# Shaping an antibody against a Gp84-like protein

The target was a Gp84-like domain-containing protein from Caudoviricetes, the tailed phages; the sequence used may represent a single domain. The site considered here spanned a helix and neighboring strands, with a mix of hydrophobic and charged side chains.

Target sequence: MFTMTVTQIGTGKTGVVSASARQVVLDHLEASTKRNGFEVTWREPGVEGDVLRDGQIVATWEVTLS

The binder was an antibody Fv, the paired variable domains of a heavy and a light chain.

Starting design: VH: QVQLVQSGAEVKKPGSSVKVSCKASGGSLSYSAISWVRQAPGQGLEWMGWIIPVYGTTNYAQKFQGRVIITADESSNTAYMELNSLKSEDTAVYYCAKLDGDDDYDPLADFYYYLDIWGQGTMVTVSS VL: DIVLTQTPLSLPVSLGDQASISCRSSQSIDKNKGYTVLHWYLQKPGQSPKLLIYKISDRASGVPDRFSGSGSGTDFTLKISRVEAEDLGVYFCSQSTELFPTTFGAGTKLELK

The two are predicted to dock like this:
């Protein structure tokens, strides 16, 4: 089970999605950010990175395996 | 604003298949997770799976893995749910619903997974 | 999977009564520092389910303020301060947190005595 955790900067609030395949949780992040006008960057491809709005980091994301 | 309109009721025999359509108007489905939820007569709601149309990415409930196929056609703005090897227990109303958030400044909006747009439902009856 | 247990399964009322419906989760779903992905739906007779409350306590568009949601951890409550005829139907709680797939409670039927 792959779990995507998105953590909002400042508040520490998290959003989570899980799936049996890594690509499913990555696709969900990409779809959500494109719909809502955010950008996604990678510190480690498919593992972790940031979510940006207008060039500012507003959240971090991470994929873990359980 | 967004409306989901489903195909009409169907009567099927055990062992056959059904394919229900869910067409959107007033907005694109492409980047939305579109869920399918069913309700047997007198019973509660049962989530079957979702699709992200632009990627074709699906996520199925374990109970339906191997029997359900969820697809989408972006050009017609329509999602489809196909259920194979039908049994009498599959008699239910089948709904499509949009997994959506509406807060443009909240990076978590689509991670709350509430369903605020529902189709009218499609009755599928499986009988010999 | 997270199991949601609703009580009561049937809630007979008179119009004007206060009503209270409980939803209990098998695991804590309050991991987001005061956020949760617990939602309430109303299915009126002959209709599709409709979103009523999302994120525990936020009312969906057009939902009157006589509806309120509360709770944390494993225990969540929907209250109706004064039941009207249009409120009759089946209420479902749902969760869609870290544990896929989305799960629903079995429903609470709000009906006239």
């Amino acid at each position: 089970m792959f779990t995507m955790t998105v953590t909002q900067i400042g508040t520490g609030k998290t959003g989570v999605v899980s799936a049996s395949a890594r690509q499913v949780v990555l696709d969900h992040l990409e779809a959500s950010t494109k719909r809502n006008g955010f950008e996604v960057t990678w510190r480690e491809p498919g593992v972790e990175g940031d979510v940006l709005r207008d060039g500012q980091i507003v959240a971090t994301w991470e994929v873990t395996l359980s | 604003q967004v409306q989901l309109v489903q195909s009409g009721a169907e009567v099927k025999k055990p062992g056959s298949s059904v394919k229900v359509s869910c067409k959107a108007s007033g907005g694109s489905l492409s980047y939305s997770a579109i869920s399918w939820v069913r309700q047997a007569p007198g019973q509660g709601l049962e989530w079957m799976g979702w699709i992200i149309p632009v990627y074709g990415t699906t996520n199925y409930a374990q109970k339906f893995q191997g029997r359900v196929i969820i697809t989408a056609d972006e050009s017609s703005n329509t999602a489809y749910m196909e259920l194979n090897s039908l049994k009498s227990e599959d008699t239910a109303v089948y709904y499509c619903a949009k997994l959506d958030g509406d807060d443009d400044y909240d990076p978590l909006a689509d991670f709350y997974y509430y369903l605020d747009i529902w189709g009218q439902g499609t009755m599928v009856t499986v009988s010999s | 999977d997270i199991v949601l247990t609703q009580t009561p399964l049937s809630l007979p009322v008179s119009l004007g009564d206060q009503a209270s419906i409980s939803c209990r989760s098998s695991q804590s779903i309050d991991k987001n520092k005061g956020y949760t992905v617990l939602h309430w739906y109303l299915q009126k007779p002959g209709q599709s389910p409709k979103l009523l409350i999302y994120k525990i306590s936020d009312r969906a568009s057009g939902v009157p303020d006589r509806f309120s949601g509360s709770g944390s951890g494993t225990d969540f409550t929907l209250k109706i301060s004064r039941v009207e005829a249009e409120d009759l139907g089946v209420y479902f709680c749902s969760q869609s947190t870290e544990l896929f797939p989305t799960t629903f409670g079995a429903g609470t039927k709000l009906e006239l005595k």

Every structure and binding effect described here was predicted by computation, and none was measured. At each step, a script made one or more replacements in the reference, meaning the best design so far. Residues are numbered sequentially along each chain, without an antibody numbering scheme.

## Step 1: heavy T57I + P107F + Y113F

These replacements added hydrophobic character to CDR-H2 at heavy position 57 and to CDR-H3 at 107 and 113. The starting design had no reliable placement on the target, so the old residues' partners were unknown.

The variant scored below the reference and was dropped. It could not be placed reliably either, leaving no contacts to explain the result.

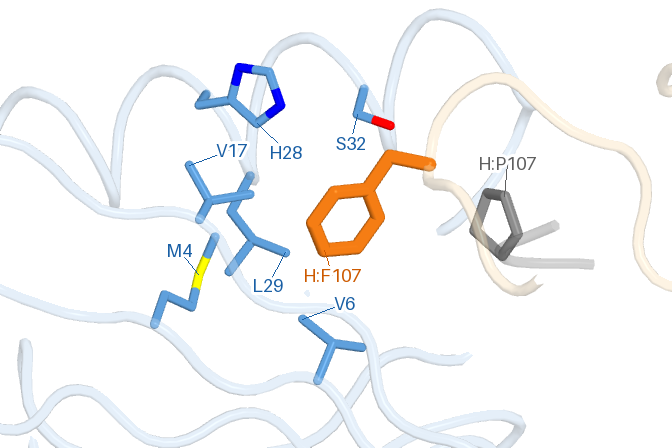
Heavy P107F near target M4, V6, V17, H28, L29 and S32, with the old binder laid onto the new pose (old side chain gray, new one orange, target residues blue). These views use one predicted model apiece and draw its polar contacts as dashes; only those that persist from model to model count as bonds in the text.

## Step 2: heavy Y31R + Y55F + Y105N

One tyrosine in each heavy CDR changed, to a positive arginine, a phenylalanine and a small polar asparagine, respectively. None had an established target contact.

This combination was computed to be unfavorable. Its position on the target remained uncertain, and the starting design stayed the reference.

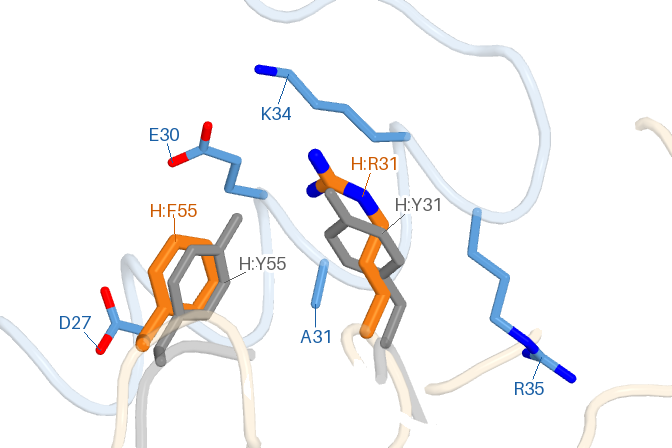
Heavy Y55F + Y31R with target D27, E30, A31, K34 and R35.

## Step 3: heavy Y55L + P107V + L108I

Branched aliphatic side chains replaced a CDR-H2 tyrosine and the adjacent proline and leucine in CDR-H3, all without known partners.

The result scored below the reference and was discarded. With no trustworthy complex to inspect, the cause was unclear.

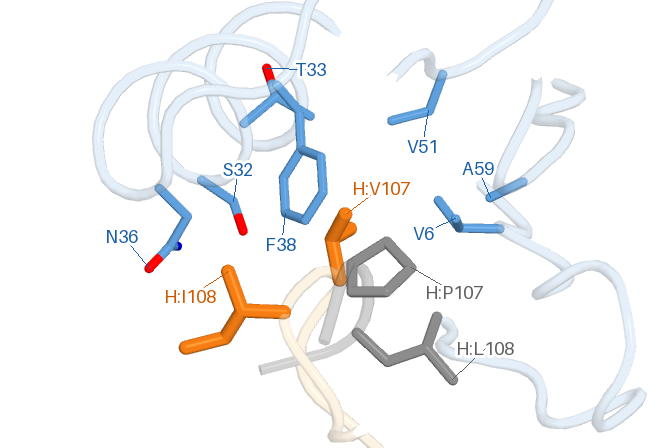
Heavy P107V + L108I with target V6, S32, T33, N36, F38, V51 and A59.

## Step 4: heavy Y55N + heavy T57F + light N32R

CDR-H2 gave up a ring at position 55 and gained one at 57, while CDR-L1 acquired a positive charge. What the original residues touched was undetermined.

The set was computed to be unfavorable and was not kept. Again, no dependable binding arrangement emerged.

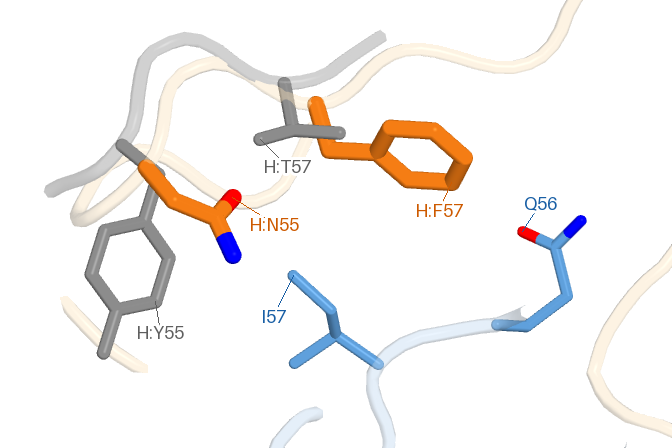
Heavy Y55N + T57F near target Q56 and I57, with the old binder laid onto the new pose.

## Step 5: heavy T57S + light Y35N + light L99I

This step removed a methyl group in CDR-H2, shrank a CDR-L1 tyrosine to asparagine and moved the branch point of a CDR-L3 leucine. No contacts could be assigned to the old residues.

The variant scored above the reference and replaced it, now with a credible placement on the target. Heavy S57 rested against target V24 and D27 and hydrogen-bonded to D27. Light N35 lay against target T14 and hydrogen-bonded to its backbone, while light I99 met target M1 and S18. Small polar side chains may have suited both helix and strand, but the contributions could not be separated.

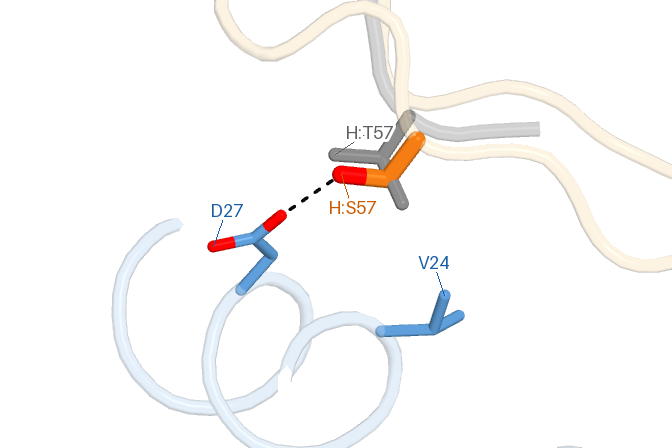
Heavy T57S with target V24 and D27.

## Step 6: heavy P107G

Heavy P107, in CDR-H3, sat against a hydrophobic patch formed by target F38, V58 and A59. Glycine removed its ring.

The change was computed to be strongly unfavorable, and proline stayed. The variant no longer had a well-defined placement. Proline offers nonpolar surface and restricts the backbone, so glycine probably sacrificed packing, loop shape or both.

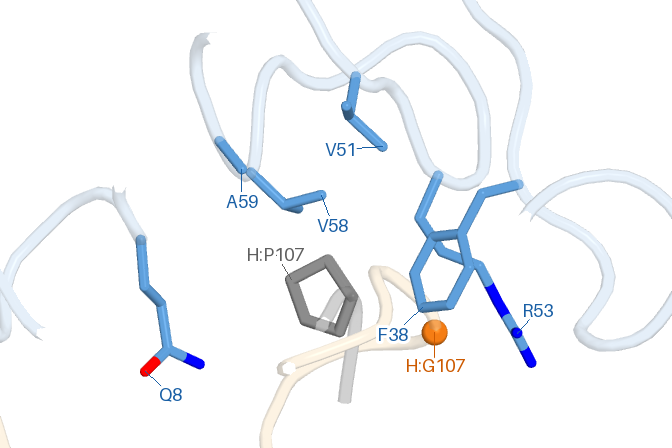
Heavy P107G near target Q8, F38, V51, R53, V58 and A59, with the variant laid onto the earlier design's pose.

## Step 7: heavy Y31L + heavy Y55H + light I99Y

Heavy Y31 touched target A31 and K34, and its backbone hydrogen-bonded to target R35. Heavy Y55 covered target D27, E30 and A31, with a hydrogen bond to E30. Light I99 contacted target M1 and S18.

Together, the replacements scored far below the reference and were dropped. The new contacts were uncertain. Losing two tyrosines along the helix could have been responsible, as could the extra bulk in CDR-L3.

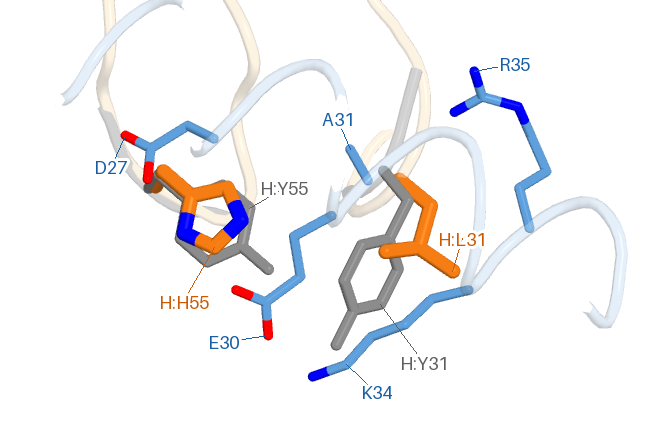
Heavy Y55H + Y31L near target D27, E30, A31, K34 and R35, with the variant laid onto the earlier design's pose.

## Step 8: heavy I52F

In CDR-H2, heavy I52 nestled against target D27, H28 and A31. Phenylalanine put a larger, flat side chain there.

This replacement alone scored far below the reference, which kept isoleucine. The complex became uncertain, suggesting that the ring did not fit the space against the helix despite also being hydrophobic.

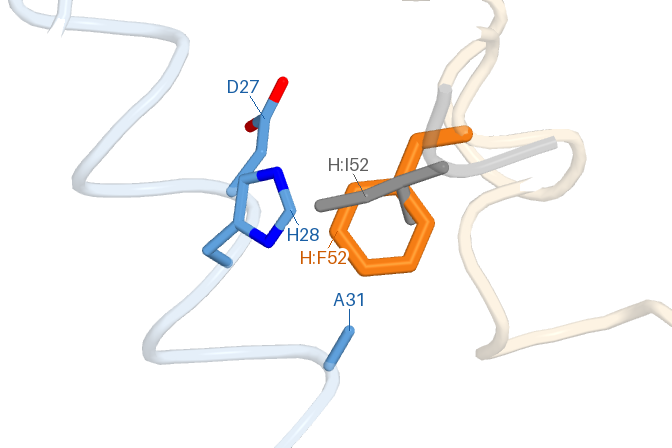
Heavy I52F with target D27, H28 and A31.

## Step 9: heavy Y55K

Lysine brought a flexible, positive side chain to where heavy Y55 lay across target D27, E30 and A31 and hydrogen-bonded to E30.

It was computed to be unfavorable and was not retained. No reliable placement remained. Although the target's acidic residues were potential salt-bridge partners, this spot seemed to prefer a broad ring to an opposite charge.

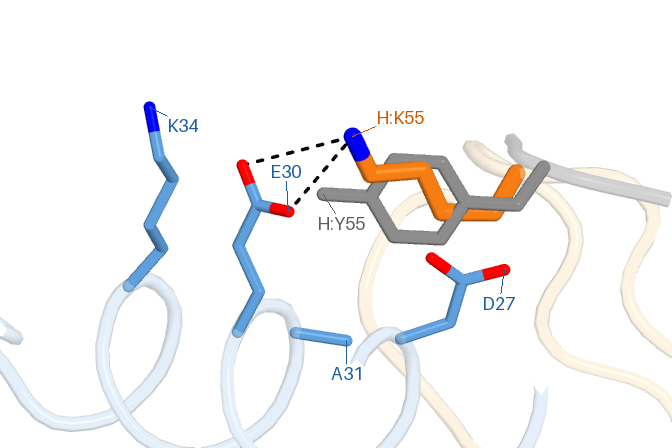
Heavy Y55K with target D27, E30, A31 and K34.

## Step 10: light F100L

Light F100, in CDR-L3, only grazed target S18. Leucine kept the position hydrophobic but made it smaller.

The variant scored far above the reference and took its place. Light L100 still only brushed target S18. Elsewhere, the backbones of heavy G101 and D103 gained hydrogen bonds to target R35 and N36, respectively, while heavy Y105 lost its packing against target R53 and light I99 against target S18. The local contact did not explain the gain; the smaller residue may have let CDR-H3 settle differently.

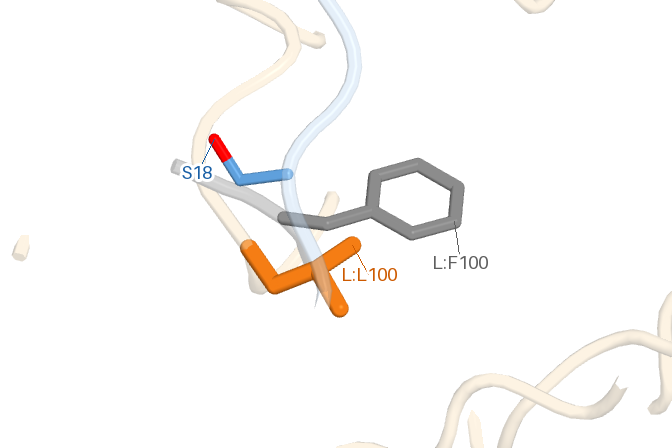
Light F100L with target S18.

## Step 11: heavy A109G

Heavy A109 made only marginal contact with target N36. Glycine took away its methyl group.

The effect was computed to be strongly unfavorable, so alanine remained. Heavy G109 had no consistent target contact, the backbone hydrogen bonds gained in step 10 disappeared, and heavy Y113 stopped packing against target H28. Added flexibility probably disturbed CDR-H3 well beyond the replaced residue.

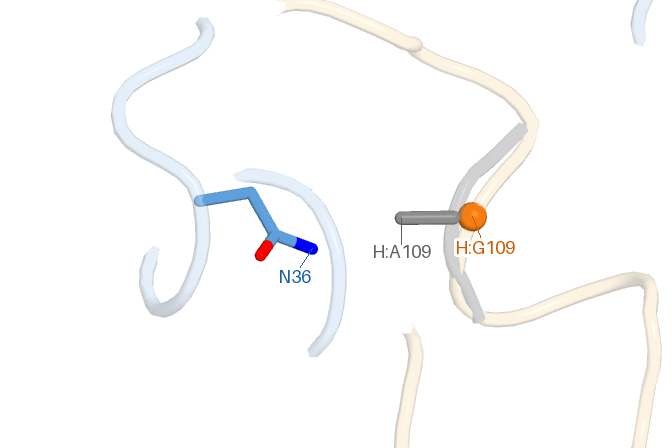
Heavy A109G with target N36.

## Step 12: heavy Y55F + heavy Y113H + light G34F

In this reference, heavy Y55 lay against target D27, E30 and A31 without its earlier hydrogen bond. Heavy Y113 touched target H28 and hydrogen-bonded to the backbone of target V16. Light G34 skimmed target K13.

The trio was computed to be strongly favorable and became the reference. Heavy F55 kept the same helix contacts, suggesting that the hydroxyl was dispensable. Heavy H113 preserved the bond to target V16 and now leaned on target V17. The backbones of light F34 and E98 gained hydrogen bonds to target T14 and S18, respectively, and heavy F111 reached target L29.

A closer fit along the strand may have helped, though no replacement could be credited alone. Heavy Y55F had also appeared in the unfavorable step 2, with different companions and a different reference.

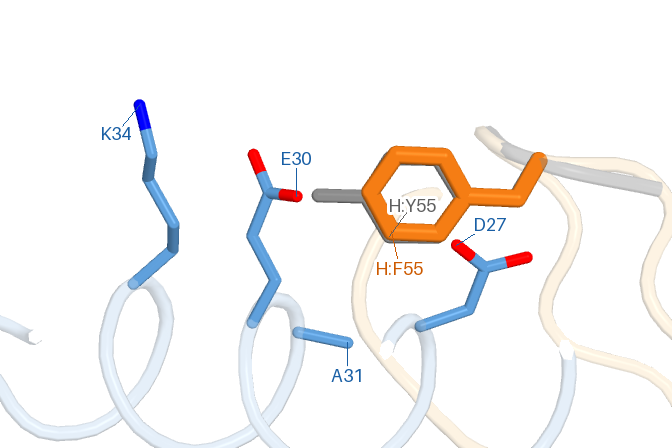
Heavy Y55F with target D27, E30, A31 and K34.

## Step 13: heavy D103S + L108V + H113P

All three positions were in CDR-H3. The backbone of heavy D103 hydrogen-bonded to target N36, and heavy L108 contacted target V6, K13 and T14. Heavy H113 engaged target V17 and the backbone of V16.

Scoring far below the reference, the variant was discarded. Its contacts could not be trusted. Proline cannot reproduce histidine's side-chain hydrogen bond and may have bent the loop, while valine may have been too short to replace leucine.

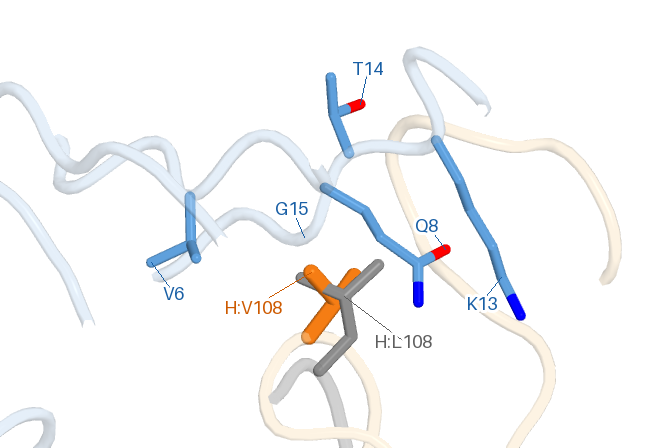
Heavy L108V with target V6, Q8, K13, T14 and G15.

## Step 14: heavy S32R + light K33R + light N35Q

Each replacement enlarged a side chain. Heavy S32 lightly touched target R35, light K33 hydrogen-bonded through its backbone to target T14, and light N35 by now only grazed that threonine.

The combination was computed to be strongly unfavorable, and the reference stood. Confidence in the placement was lost. An arginine beside target R35 may have caused repulsion, or the larger CDR-L1 residues may have crowded the strand.

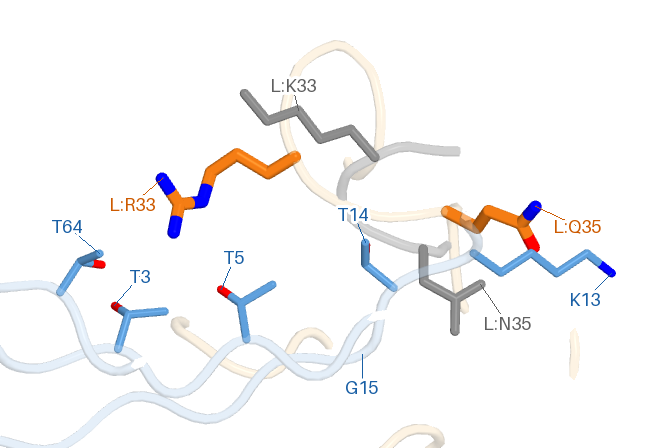
Light K33R + N35Q near target T3, T5, K13, T14, G15 and T64, with the variant laid onto the earlier design's pose.

## Step 15: heavy W50S + heavy D110A + light K33R

Heavy W50 pressed against target V24 and H28. Heavy D110 sat against target S32, hydrogen-bonded to target S32 and N36, and formed a salt bridge with target R35. Light K33 had its backbone bond to target T14.

This variant scored far below the reference and was set aside. It had no dependable placement. Removing the large ring and the carboxylate plausibly cost much of the predicted grip on the helix, although neither loss was tested alone.

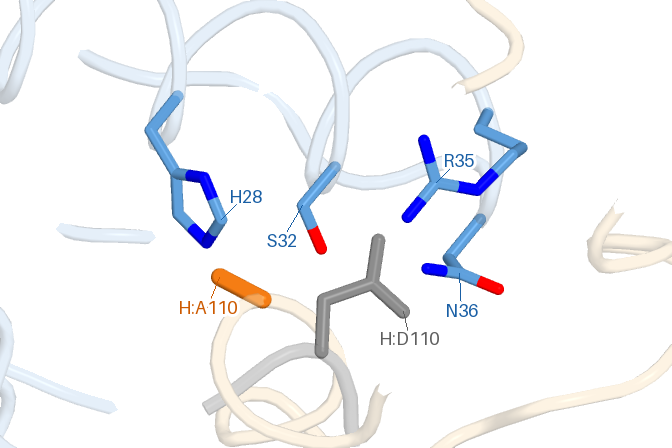
Heavy D110A with target H28, S32, R35 and N36.

## Step 16: heavy D104N + heavy D110L + light N32H

Heavy D104 met target R53 through packing, a salt bridge and a backbone hydrogen bond. Heavy D110 linked target S32, R35 and N36, and the backbone of light N32 bonded to target T14. The replacements removed both negative charges and put a histidine ring in CDR-L1.

They were computed to be strongly unfavorable and were not adopted. Heavy N104 retained only the backbone bond, heavy L110 merely rested on target S32, and light H32 scarcely reached target T14. Heavy F111 gained contact with target M4, but heavy F55 lost target A31 and heavy G101 lost its bond to target R35. The missing salt bridges and hydrogen bonds were the likeliest cause.

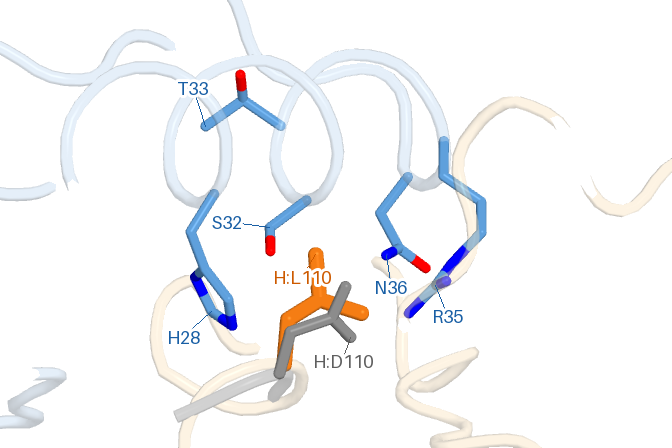
Heavy D110L with target H28, S32, T33, R35 and N36.

## The final design

The best design came from step 12. It carried heavy Y55F + T57S + Y113H and light G34F + Y35N + L99I + F100L, scored far above the start and had a confidently predicted interface.

Final design: VH: QVQLVQSGAEVKKPGSSVKVSCKASGGSLSYSAISWVRQAPGQGLEWMGWIIPVFGSTNYAQKFQGRVIITADESSNTAYMELNSLKSEDTAVYYCAKLDGDDDYDPLADFYHYLDIWGQGTMVTVSS VL: DIVLTQTPLSLPVSLGDQASISCRSSQSIDKNKFNTVLHWYLQKPGQSPKLLIYKISDRASGVPDRFSGSGSGTDFTLKISRVEAEDLGVYFCSQSTEILPTTFGAGTKLELK

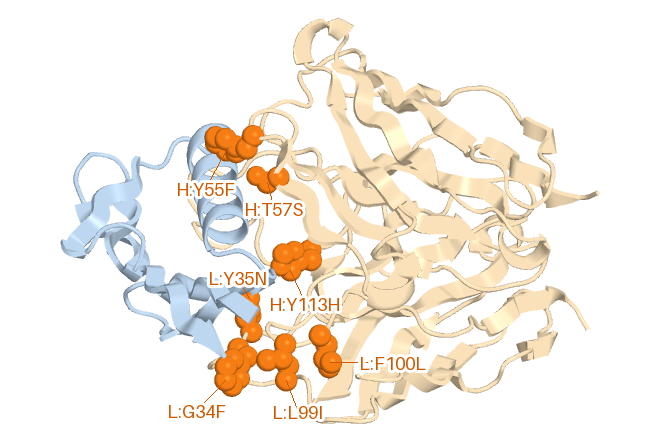
The whole final complex, with the target pale blue, the binder pale orange and side chains that differ from the start as orange spheres.

## What this target wants from a binder

Along the target helix, the predictions favored well-fitted rings and nonpolar side chains: heavy Y31, W50, I52 and F55, with the small polar heavy S57 bonding to target D27. They also favored keeping acidic heavy D104 and D110 opposite target R53 and R35, though these were only tested in combinations.

CDR-H3 supplied further modelled packing. Heavy P107 covered target F38, V58 and A59, heavy L108 met target V6, and heavy F111, never itself replaced, spanned strands and helix. The target strand from T14 to S18 took hydrogen bonds from the polar heavy N59 and H113 and from the backbones of light N32, K33, F34 and E98. At the interface's edge, leucine was preferred to phenylalanine at light position 100.

The clearest things to avoid, each tested alone, were glycine at heavy 107 or 109, phenylalanine at heavy 52 and lysine at heavy 55. Overall, the predictions favored snug packing on the helix, carboxylates facing the target's arginines and residues likely to hold CDR-H3 in shape.